The starting design is a nanobody of 117 residues, modelled against a putative transcriptional regulator from Thiovulum sp. ES, of which the sequence used here may be a single domain. Every structure and binding outcome described is a computed prediction, and none comes from an assay.

Target sequence: MEQKEAKNEENLVKKTCRELGITQKELAEYFGVTPKAVSNWATQKHKLPTNFYFLIDLIKTQRKYNSLMNAINNH

Starting design: QVQLQESGGGLVQPGGSLRLSCAASGSTVSDSVVGWYRQAPGKQREPVAISMRGGRTLYAEPVKGRFTISRDNAQNKVYLQMNSLKPEDTAVYYCWLIYPEEGGESWGQGTQVTVSS

Residues are numbered sequentially along each chain, without an antibody numbering scheme. The nanobody's CDR3 lies along the target's loops, hydrogen bonding through its backbone to T34, N40, W41 and H46, and resting against V33, P49 and T50. CDR2 meets the target's F31, G32, L55 and L58, and CDR1 touches G32. The framework contributes too, with the binder's Y37, P47 and W107 against the target's N51, F54 and T50, respectively. Each trial alters the parent sequence, meaning the best design so far, and is judged against it. Swaps always refer to binder residues.

The first trial is P100T, in CDR3. The proline rests on the target's V33 and hydrogen bonds through its backbone to T34. By the model's reckoning, the variant is a stronger binder than the starting design, and it becomes the parent sequence. Threonine makes the same contacts, while the binder's R53 loses a hydrogen bond to the backbone of the target's G32. The contacts do not explain the gain, although threonine may suit an extended backbone better than the proline ring does.

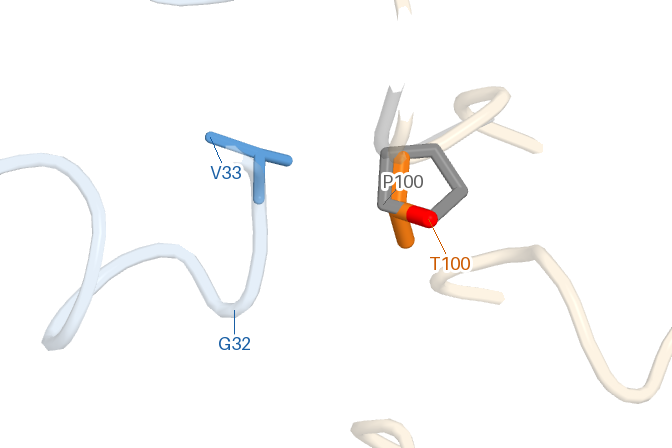
The P100T swap beside the target's G32 and V33, with the old side chain in gray, the new one in orange and target residues in blue. In every panel, a dashed line is a polar contact in that particular model; the text counts only contacts that most of the models share.

In CDR2, L58Y replaces a leucine that lies against the target's own L58. The variant is predicted to keep about the affinity of the parent sequence, which stays unchanged. Tyrosine meets the same target leucine, and the binder's V33 slips off the target's G32. The larger ring appears to be tolerated without adding anything useful.

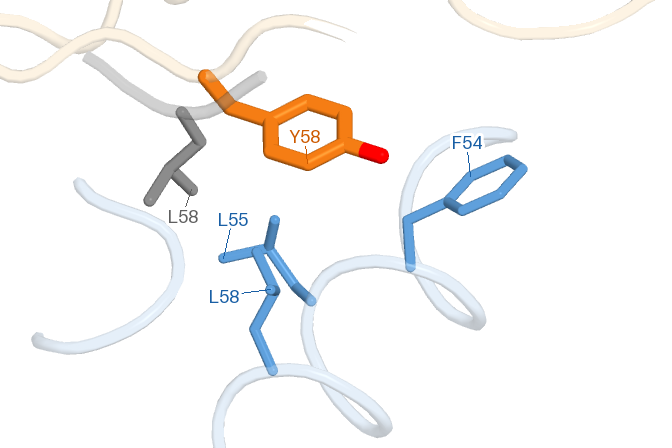
The L58Y swap with the target's F54, L55 and L58.

The next trial, I98L, concerns a CDR3 isoleucine that sits on the target's P49. It would seem from the model that the swap leaves affinity higher, and it is carried forward. Leucine retains P49 and also reaches the target's V33 and W41, although the binder's E105 packs less against the target's T50. Moving the branch point one carbon outward probably lets a side chain of the same size fill this hydrophobic pocket more completely.

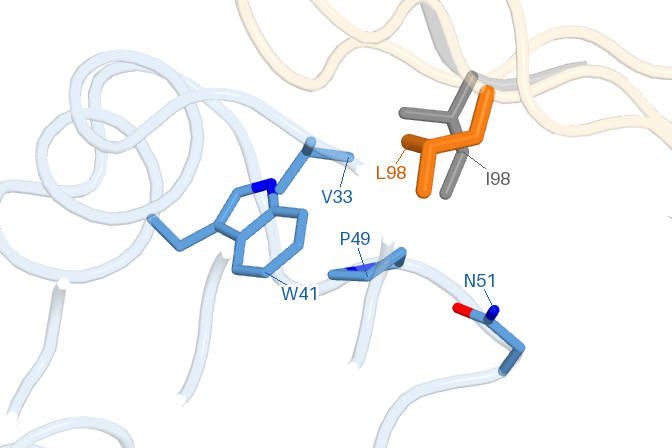
The I98L swap among the target's V33, W41, P49 and N51.

Y59I and G103E are then tried together. The tyrosine, in CDR2, has no lasting contact with the target, whereas the glycine, in CDR3, hydrogen bonds through its backbone to the target's W41. With the parent sequence as the baseline, the pair sharply lowers predicted affinity and is discarded. The variant cannot be placed reliably on the target. A glutamate might crowd the glycine's close approach to W41, but this trial cannot separate the two swaps.

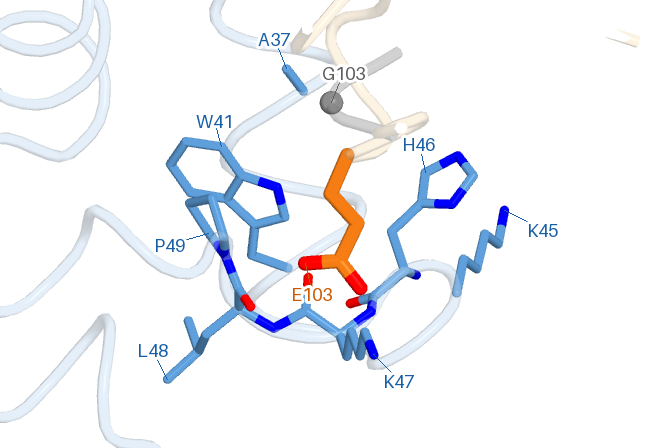
G103E, with the variant laid onto the earlier design's pose, near the target's A37, W41 and K45 to P49.

E101D shortens a CDR3 glutamate whose backbone hydrogen bonds to the target's T34. The model rates this variant about as good a binder as the parent sequence, and the glutamate stays. Aspartate preserves the bond, as befits a contact made by the main chain. The neighboring E102 loses a salt bridge with the target's K36, at no evident net cost.

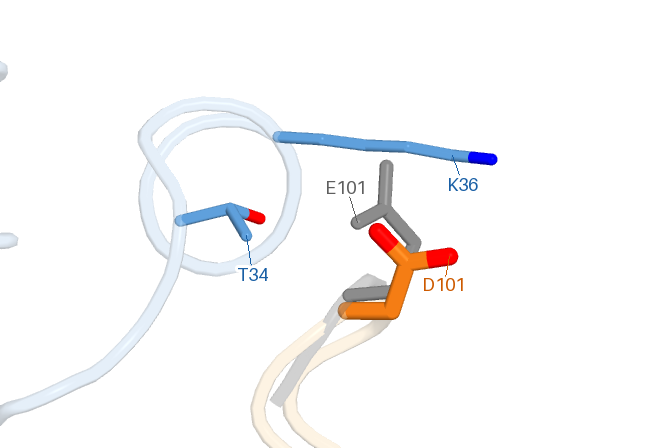
The E101D swap beside the target's T34 and K36.

Another trial combines L58F with G103A. In the parent sequence the leucine only grazes the target's L55 and L58, and the glycine makes its backbone bond to W41. The variant is expected to lose much of its affinity and is not kept. No dependable binding arrangement emerges. Since tyrosine is tolerated at position 58, suspicion falls on the alanine, whose methyl group may already be too much, though neither swap is tested alone.

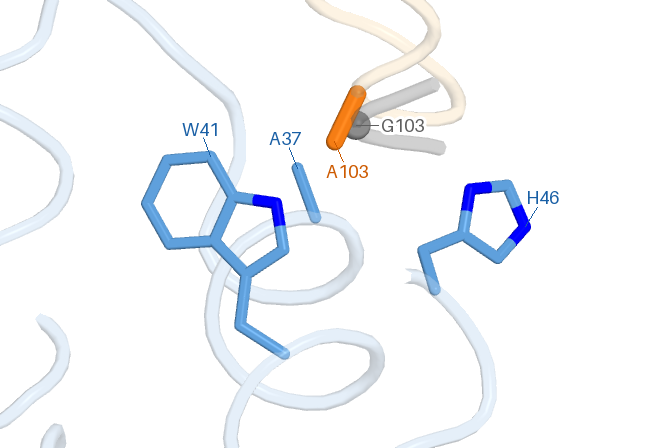
The G103A swap near the target's A37, W41 and H46.

T100N revisits the threonine that rests on the target's V33 and pairs its backbone with T34. The swap would seem to leave predicted affinity lower, so threonine is retained. Asparagine makes the same set of contacts, which therefore cannot account for the difference. Threonine's branched shape, absent from both asparagine and proline, may help hold this stretch extended against the target.

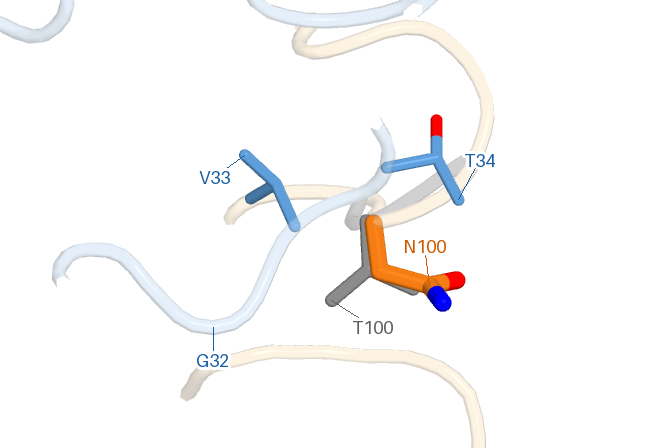
The T100N swap alongside the target's G32, V33 and T34.

Further along CDR3, E105L replaces a glutamate that lies on the target's P49 and hydrogen bonds to both the backbone and the side chain of T50. Relative to the parent sequence, the swap greatly lowers computed affinity and is dropped. The model finds no convincing placement for the variant. Leucine has no polar group to offer T50, and the loss of those bonds plausibly loosens this end of the loop.

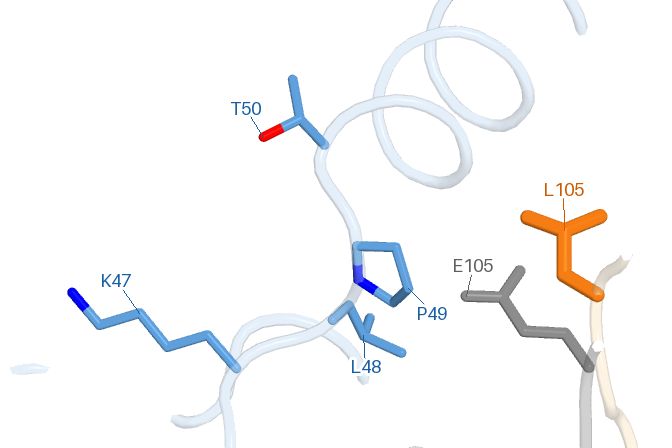
The E105L swap with the target's K47, L48, P49 and T50.

V33I and E102M are introduced together. The binder's V33, in CDR1, brushes the target's F31, G32 and V33, while E102 forms a salt bridge with K36 and backbone hydrogen bonds to N40 and H46. By the model's reckoning, this variant is a weaker binder than the parent sequence, and neither swap is adopted. Isoleucine remains as loosely engaged as valine. Methionine keeps the backbone bonds but can only lie against K36, and the binder's L98 loses contact with the target's V33. The missing charge may matter, but the effect cannot be assigned to either swap.

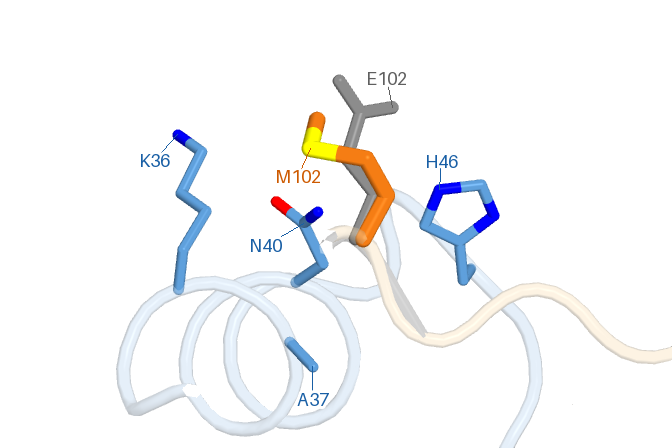
The E102M swap among the target's K36, A37, N40 and H46.

E102R changes the same glutamate on its own, with its salt bridge to the target's K36 and its backbone bonds to N40 and H46. The variant is predicted to lose affinity, and the parent sequence stands. The backbone bonds survive, but the salt bridge goes, as does a contact between the binder's Y37 and the target's T50. Arginine brings positive charge close to a lysine, so this result and the methionine variant are both consistent with a preference for an acidic residue.

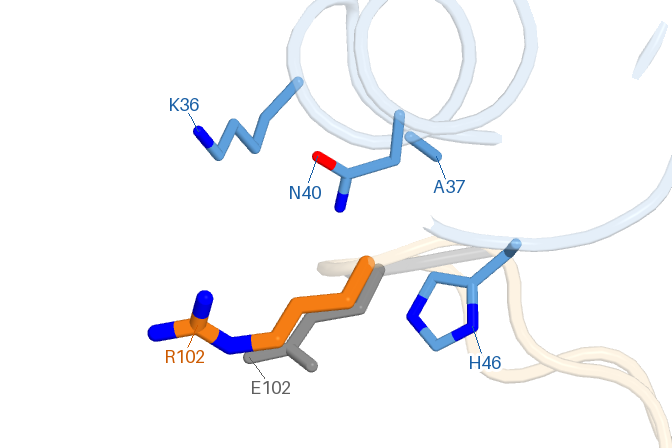
The E102R swap with the target's K36, A37, N40 and H46.

E105W returns to the glutamate that covers the target's P49 and bonds to T50. In the model, the swap appears to leave affinity lower, and it is set aside. Tryptophan spreads over the target from K47 to T50 and hydrogen bonds to the backbone of K47 and L48. The binder's Y37 gains hydrogen bonds to T50, and its I50 reaches the target's L55. These additions apparently fail to make up for the glutamate's own bonds to T50, so a broader contact need not be a better one.

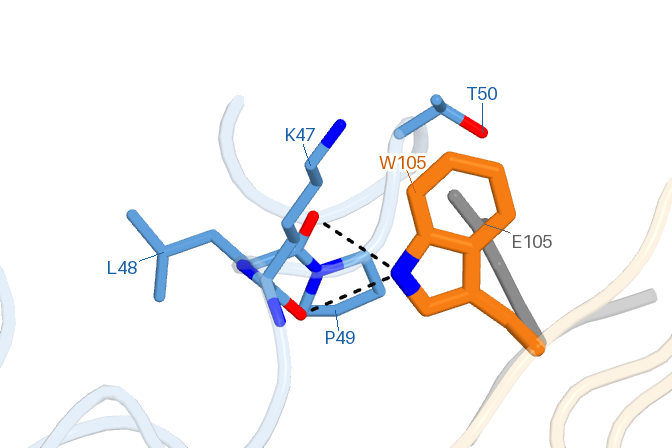
The E105W swap beside the target's K47, L48, P49 and T50.

G104N adds a side chain to a CDR3 glycine that only skims the target's H46. Taking the parent sequence as the baseline, the swap raises predicted affinity, and it is kept. Asparagine settles against H46. The binder's E102 gives up its backbone bond to that histidine but gains a hydrogen bond to the target's N40 and a salt bridge with K45. The benefit may come from both the new packing and this improved placement of the glutamate.

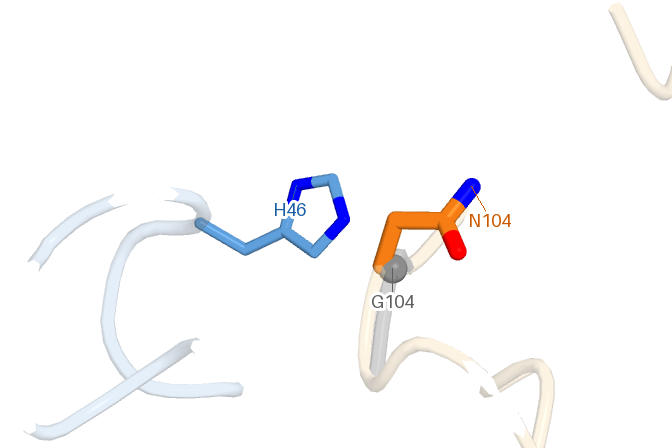
The G104N swap next to the target's H46.

L98A trims the leucine that sits among the target's V33, W41 and P49. The model judges the variant a far weaker binder than the parent sequence, and leucine stays. No trustworthy complex is obtained. Alanine is probably too short to span these three residues and would leave the hydrophobic pocket largely empty.

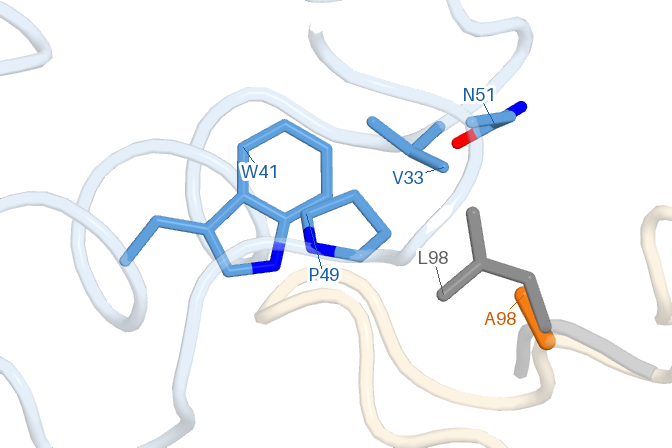
L98A, with the variant laid onto the earlier design's pose, among the target's V33, W41, P49 and N51.

G103H is a single swap of the glycine whose backbone bonds to the target's W41. The variant is expected to suffer a large loss of affinity and is not carried forward. Its position on the target is uncertain. With no second swap involved, the result points to position 103 itself, where there may be no room for a side chain, or where the loop may need a backbone shape that glycine adopts most easily.

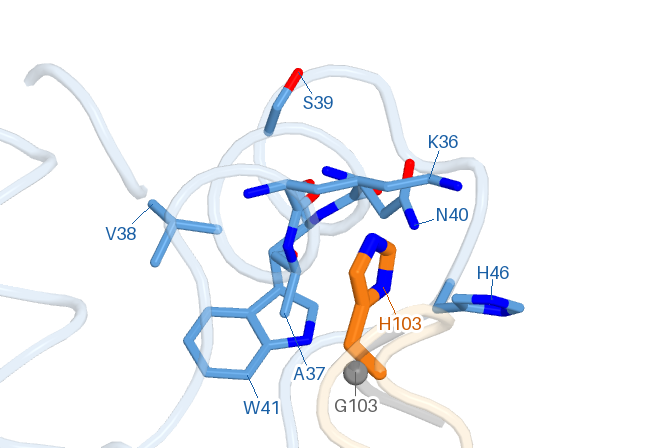
G103H, with the variant laid onto the earlier design's pose, near the target's K36 to W41 and H46.

L98K puts a charged residue in place of the leucine that contacts the target's V33, W41 and P49. This would seem to leave computed affinity much lower, and the parent sequence is unchanged. The model offers no reliable arrangement of the two chains. Lysine is long enough, but burying its charge among nonpolar groups is likely to be costly. Together with the isoleucine and alanine results, this suggests that the pocket selects for size, shape and hydrophobicity.

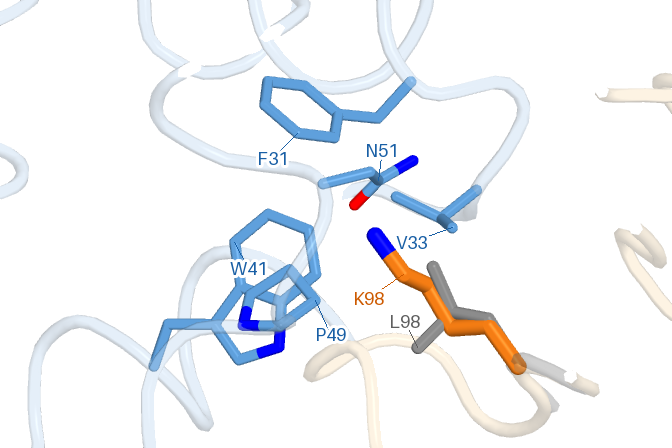
L98K, with the variant laid onto the earlier design's pose, among the target's F31, V33, W41, P49 and N51.

In CDR2, I50M and M52F are tried as a pair. The isoleucine lies against the target's F54, and the methionine against F31. Compared with the parent sequence, the pair raises predicted affinity, and both swaps are adopted. M50 keeps F54 and adds the target's N51, while F52 keeps F31 and adds L55. A flexible chain and an aromatic ring may together cover this largely hydrophobic helical surface more fully, although their separate contributions are unknown.

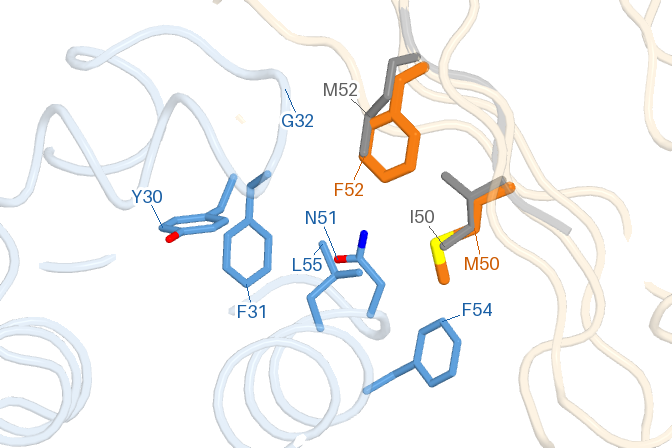
The M52F and I50M swaps against the target's Y30, F31, G32, N51, F54 and L55.

G103Q places glutamine at the glycine that makes the backbone bond to the target's W41. By the model's reckoning, the variant is a much weaker binder than the parent sequence, and it is discarded. Glutamine lies against the target's W41 and H46 and hydrogen bonds to the backbone of K47, but the original bond to W41 is gone. The binder's L98 also loses W41, and E102 loses its bonds to N40. The side chain seems to find room by displacing the loop, which would fit the poor showing of every variant that replaces this glycine.

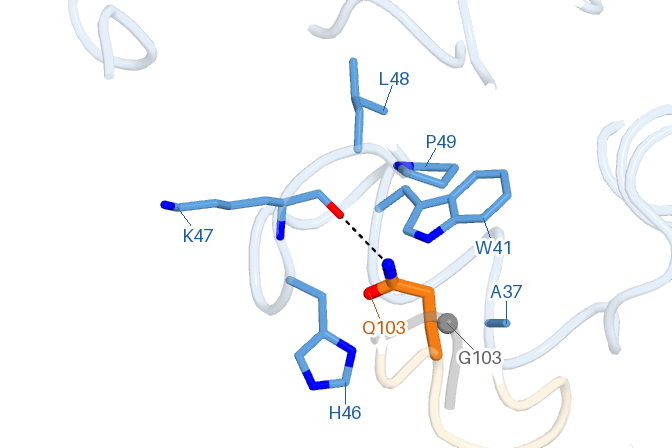
The G103Q swap among the target's A37, W41 and H46 to P49.

E105N substitutes a shorter, neutral residue for the glutamate that lies on the target's P49 and bonds to T50. The variant is predicted to lose affinity, so glutamate remains. Asparagine keeps the hydrogen bonds to T50 but no longer covers P49, while the binder's W96 gains contact with T50. Taken with leucine and tryptophan, this suggests that the position needs both polar bonds to T50 and enough length to lie across P49, with charge possibly contributing.

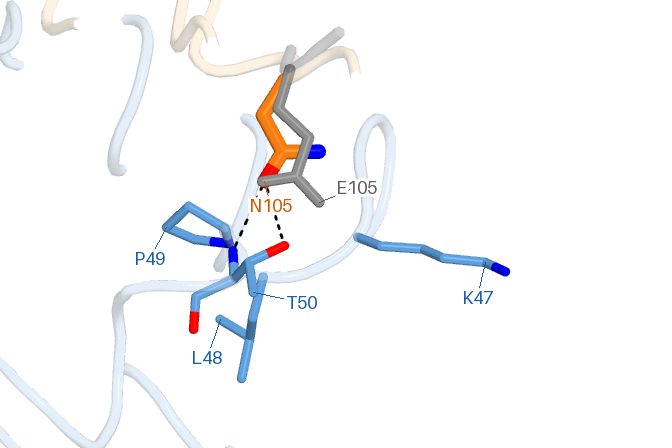
The E105N swap with the target's K47, L48, P49 and T50.

The best design overall carries I50M, M52F, I98L, P100T and G104N. It is predicted to bind far better than the starting design, and its interface is modelled with confidence.

Final design: QVQLQESGGGLVQPGGSLRLSCAASGSTVSDSVVGWYRQAPGKQREPVAMSFRGGRTLYAEPVKGRFTISRDNAQNKVYLQMNSLKPEDTAVYYCWLLYTEEGNESWGQGTQVTVSS

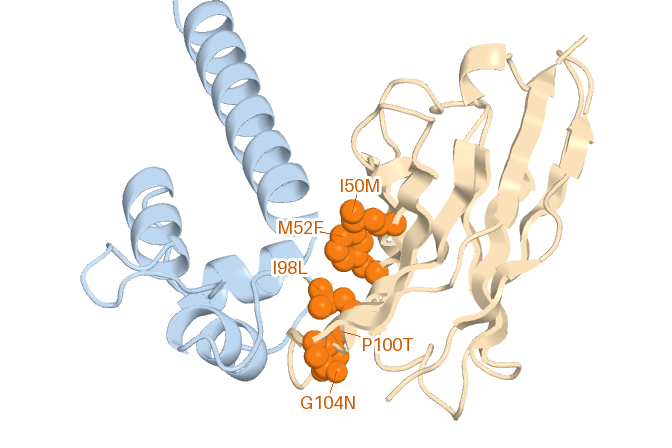
The whole final complex, with the target in pale blue, the binder in pale orange and the side chains that differ from the start as orange spheres.

For this target, the predictions favor a CDR3 that holds its backbone close to the target's T34, N40 and W41. Binder position 98 is best served by leucine in the pocket formed by V33, W41 and P49, and position 100 by threonine beside V33 and T34. Position 103 favors glycine, and position 104 asparagine against H46. Glutamate is preferred at 102, facing the target's K36 and K45, and at 105, where it crosses P49 to bond with T50. In CDR2, methionine at 50 and phenylalanine at 52 are favored as a pair over the target's F31, N51, F54 and L55. Positions 58 and 101 appear more forgiving, accepting tyrosine and aspartate without gain. The predictions argue against a small or positively charged residue at 98, any side chain at 103, a positive charge at 102, and anything at 105 that gives up either the bonds to T50 or the contact with P49.